# Designing a minibinder against HslV

The target is the ATP-dependent protease subunit HslV from Bartonella henselae.

Target sequence: MAEHKPDIMYGTTIITVRKGGKVVMAGDGQVSLGQTIMKGNARKVRRLGKSGAVIAGFAGATADAFTLLERLETKLEQYPDQLMRACVELAKDWRTDRYLRRLEAMMLVADKKITLALTGLGDVLEPEDGIMAIGSGGNFALSAARALIDMDLDAETIARKAMNIAAKICVYTNDHFTIETLDAELSSLEKAI

Starting binder: GSEEAARRRRLYEFLLRNLFGISEGETNYDSEPRFRLYIPDGRVLDATAAEIVAYWRRALLGE

All structures and binding effects here are computed rather than measured, and they may be mistaken.

## The helices and the paired strand

Problem: The first mutant carries L11I in the binder's first helix, R36H in its first strand and Y55I in its second helix. How does it compare with the start?

Solution: It is predicted to bind worse, so the start remains the working design. Binder Y55 rests against target L121 and D123, whereas the shorter I55 finds no steady partner. H36 keeps the backbone hydrogen bond to target E126, and I11 gains contact with target R102, but binder E4 and R7 let go of target R101. Lost packing at position 55 is a plausible cost, though the mutations cannot be judged separately.

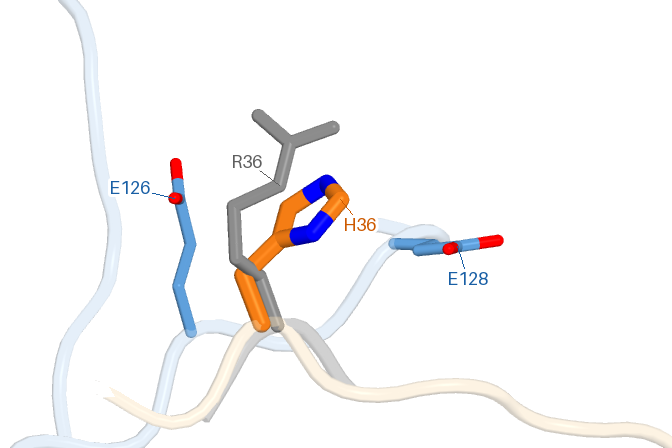
R36H beside target E126 and E128, with the old side chain in gray, the new one in orange and target residues in blue. Here and below, any dashes link polar atoms that lie close in one sampled model; the description keeps to bonds found in a majority of the models.

Problem: What does L19M, in the first helix, do on its own?

Solution: Predicted affinity rises, and M19 joins the working design. Leucine here touches target M106, while methionine also reaches M132 and I134. Its longer, unbranched side chain probably follows this hydrophobic surface of the target's strands more closely.

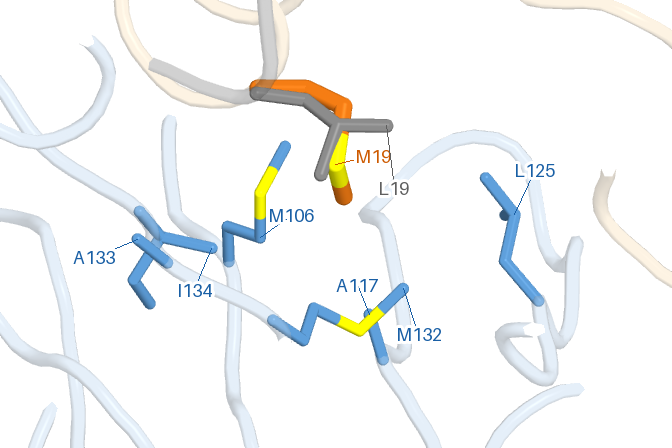
L19M among target M106, L125, M132 and I134.

Problem: Suppose R7E in the first helix comes with T27D in a loop and Y55R in the second helix. What follows?

Solution: Predicted binding is about the same, and the mutant is set aside. E7 turns a like-charge encounter with target R102 into a salt bridge, but gives up a hydrogen bond to the backbone of target R101. R55 trades tyrosine's packing and hydrogen bond for a salt bridge to target D123, and position 27 stays out of contact. Meanwhile, the bridges from binder E4 to target R101 and from binder R10 to target E104 disappear, so gains and losses may cancel.

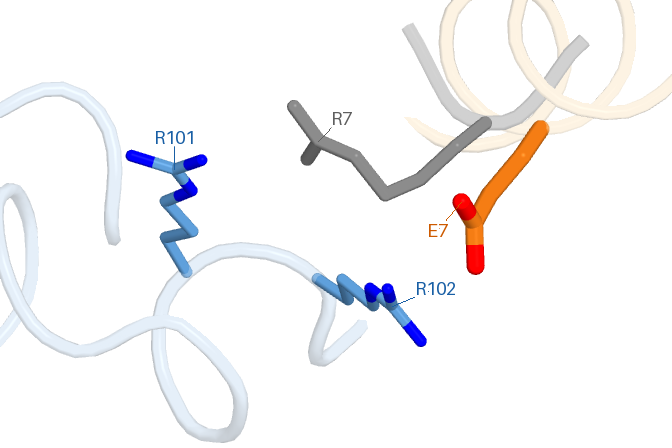
R7E next to target R101 and R102.

Problem: How does the first strand respond to R34H and F35H?

Solution: Predicted affinity falls, and neither histidine is kept. H34 preserves the backbone pairing with target E128, though it no longer packs there. Binder F35 lies against target L125, P127 and M132, while H35 only grazes the surface. The smaller, more polar ring seems a poor match for that nonpolar patch, although H34 may share the blame.

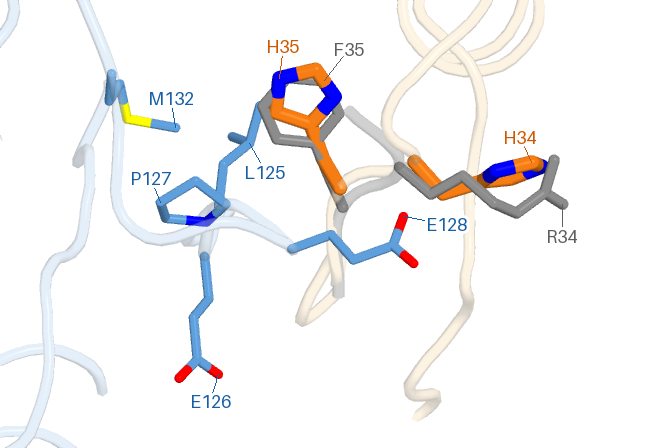
R34H and F35H with target L125, P127, E128 and M132.

## The face around target M106 and L121

Problem: L15M changes the first helix, while V53I and Y55R change the second. Which way does the prediction move?

Solution: This mutant is predicted to bind better and becomes the working design. Where L15 touches target T119, M15 spans M106, T119 and L121. R55 again forms a salt bridge with target D123, and position 53 has no steady contact before or after. Broader packing and charge pairing could both help, but no single mutation can claim the gain.

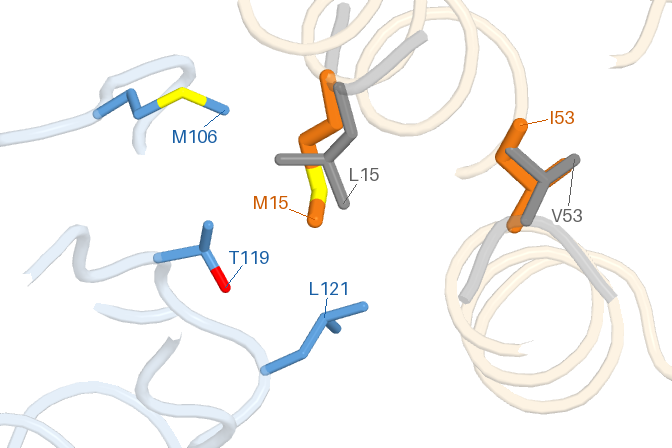
L15M and V53I, shown with target M106, T119 and L121.

Problem: What happens with M15W alone?

Solution: The tryptophan version is predicted to bind worse, so M15 stays. W15 keeps target M106 and T119 but exchanges L121 for A105, and binder N18 and W56 lose their packing against target M106 and T119, respectively. The rigid, bulky ring may be unsettling its neighbours.

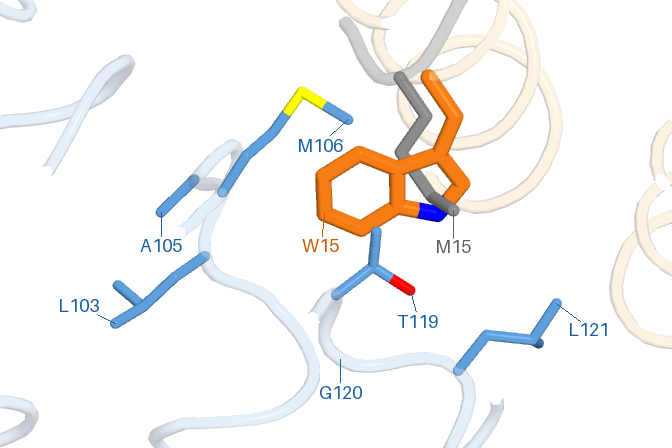
M15W against target A105, M106, T119 and L121.

Problem: Consider E13R in the first helix with L45Y in the second strand. What is their effect?

Solution: Predicted affinity rises slightly, and both are carried forward. Neither position touches the target steadily, before or after, and binder W56 even loses contact with target L125. The contacts do not explain this small gain.

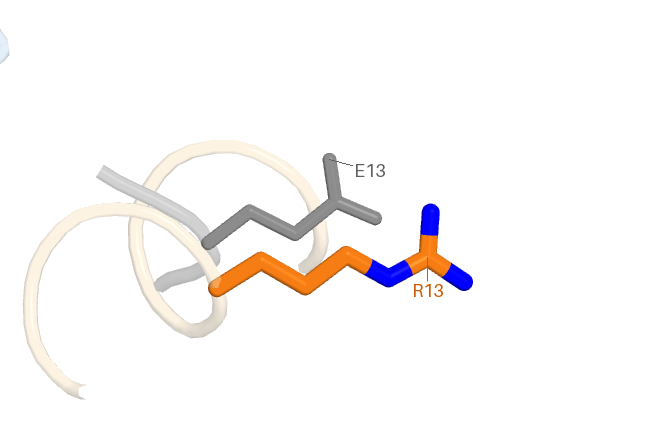
E13R, with no target residue near enough to be drawn.

Problem: M15L and M19L restore the original leucines, and I39P puts proline in the first strand. How does the combination fare?

Solution: There is little change in predicted binding, and the working design stands. L15 gives up target M106, while L19 keeps M106 but loses target L125, M132 and I134. Position 39 only brushes target D123 in either form. Given the earlier gain from L19M, a fall would be reasonable to expect. Proline might compensate by stiffening the backbone, but the contacts leave this unresolved.

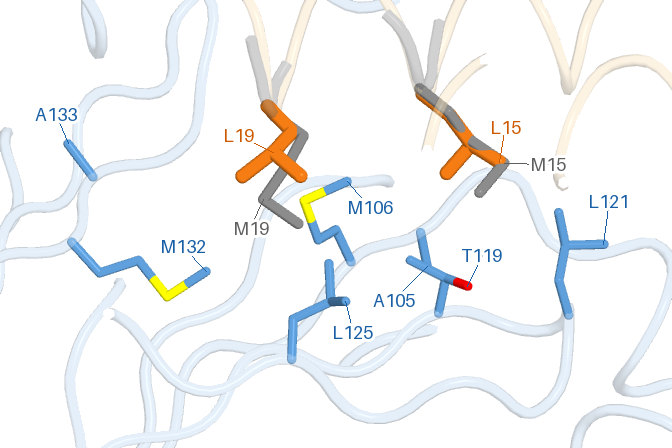
M19L and M15L with target M106, T119, L121, L125 and M132.

## The loops and the neighbouring helices

Problem: What comes of P33R, in the loop just before the first strand?

Solution: The mutant is predicted to bind better, and R33 is adopted. Proline hardly reaches target E128, whereas arginine hydrogen-bonds to the backbone of target I131 and lies against L142. Its long stem and polar tip apparently gain enough to outweigh the nearby positive charge of target R146. Binder E4 and R7 also regain their links to target R101.

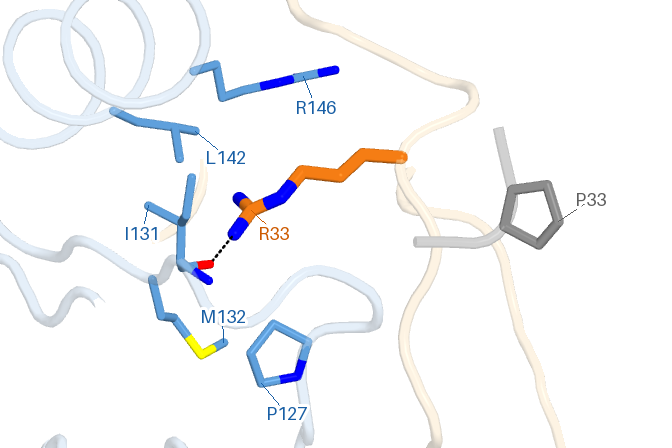
P33R near target I131, L142 and R146, with the old binder laid onto the new pose.

Problem: M15W now comes with W56L in the second helix. What does moving the tryptophan between helices do?

Solution: Predicted affinity falls, and the pair is dropped. W15 packs broadly and hydrogen-bonds to the backbone of target A105. However, L56 keeps only target L121, losing tryptophan's contact with L125 and its hydrogen bond to D123, which a leucine side chain cannot make. Binder M19 also leaves target L125 and M132. Since M15W alone is already unfavorable in the predictions, the separate cost of W56L is unknown.

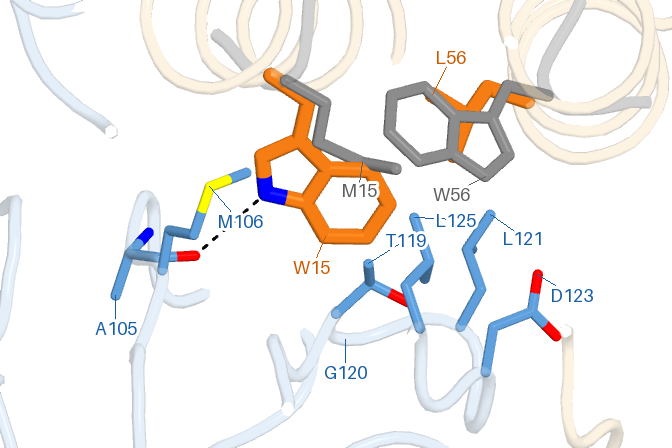
M15W and W56L with target A105, M106, L121, D123 and L125.

Problem: G21H adds a side chain to the loop after the first helix. What is the result?

Solution: Predicted affinity holds about level, so G21 remains. Glycine scarcely meets target N139, while histidine rests on target G138 and N139 and hydrogen-bonds to the backbone of A133. At the same time, binder N18 loses its packing and backbone hydrogen bond with target G135. The new attachment seems to come at the price of an old one.

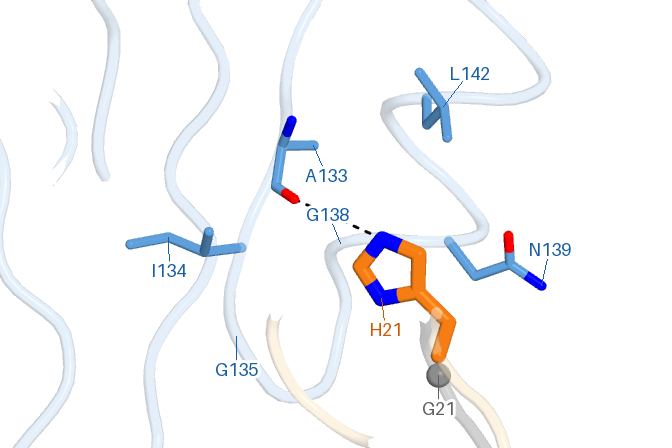
G21H beside target A133, G135, G138 and N139.

Problem: Where do M15L, I39P and R55Y together leave the design?

Solution: It is predicted to bind about as well as before, and none is retained. L15 loses target M106, and P39 has no steady contact. Y55 replaces the salt bridge to target D123 with a hydrogen bond to the backbone of target L121. This suggests that tyrosine and arginine can both serve at position 55, at least in this company.

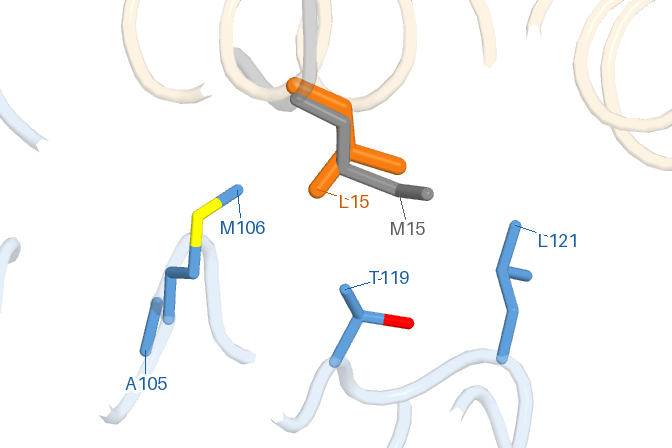
M15L facing target A105, M106, T119 and L121.

## The strand edge and the charged rim

Problem: The loop mutations G21Q and D30F accompany L37F in the first strand. How does this mutant compare?

Solution: It is predicted to bind far worse and is discarded. Q21 gains hydrogen bonds to the target backbone at G135 and N139. F30 touches target N139 but sacrifices aspartate's salt bridge to target R146, and F37 meets the same target residues as leucine, D123 and L125. Binder E4 and R7 also release target R101. Removing a negative charge near both target R146 and binder R33 could be costly, as could extra bulk at position 37, but these effects are not separated.

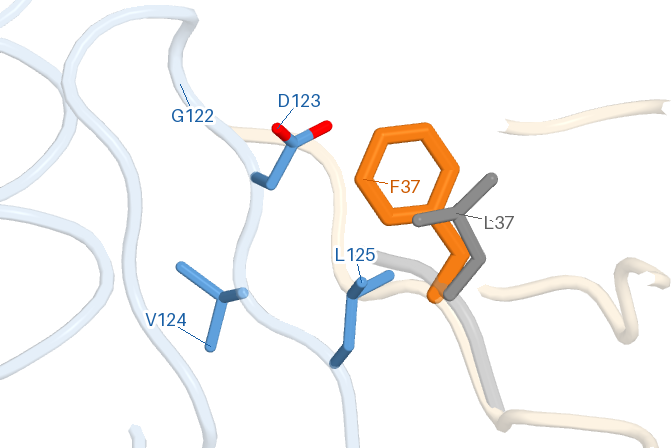
L37F along target G122, D123, V124 and L125.

Problem: E4D shortens an acidic side chain near the start of the first helix. What does that do?

Solution: Predicted binding is essentially unchanged, and E4 stays. Aspartate loses the salt bridge to target R101, while binder R7 loses both its hydrogen bond and its like-charge approach to that residue. The bridge comes and goes across many mutants, so it probably contributes little.

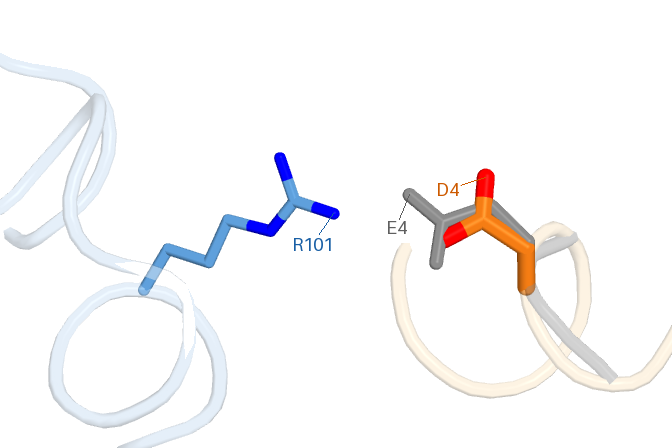
E4D with target R101.

Problem: What about L37W alone, in the first strand?

Solution: Predicted affinity falls, leaving L37 in place. Tryptophan touches target D123 and L125, just as leucine does, so its size brings no new partner. Farther away, binder E4 switches from target R101 to R102. The contacts give no clear cause, but a poor fit for large rings here would agree with the mutant containing L37F.

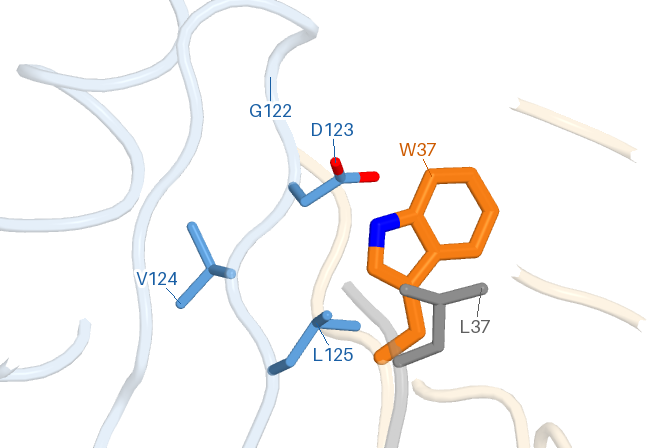
L37W along target G122, D123, V124 and L125.

## The whole interface

The best design overall carries E13R, L15M, L19M, P33R, L45Y, V53I and Y55R. It is predicted to bind far better than the start, and its interface is modelled with confidence.

Final binder: GSEEAARRRRLYRFMLRNMFGISEGETNYDSERRFRLYIPDGRVYDATAAEIIARWRRALLGE

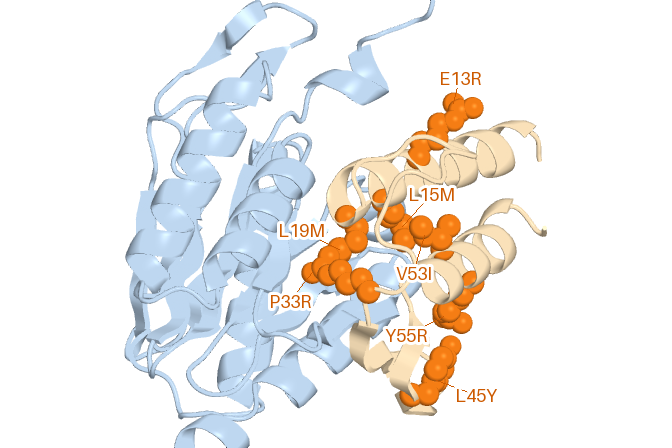
The final complex, with the target in pale blue, the binder in pale orange and side chains that differ from the start as orange spheres.

The predictions favor a binder that pairs with the target's strand and covers the hydrophobic surface beside it. Binder R34, R36 and Y38 make backbone hydrogen bonds to target E128, E126 and V124, while binder F35 and L37 cover target L125. In the first helix, F14, M15 and M19 gather around target M106, and N18 holds the backbone of target G135. Flexible, nonpolar side chains suit positions 15 and 19, with the clearest support for methionine at 19.

Around that core, the predictions favor arginine at binder position 33, reaching target I131 and L142. Less directly, they support keeping binder D30 opposite target R146, and W56 with arginine or tyrosine at 55 near target L121 and D123. They disfavor tryptophan at 15 or 37, as well as combinations that make position 35 polar, shrink 55 or 56, or remove the acid at 30.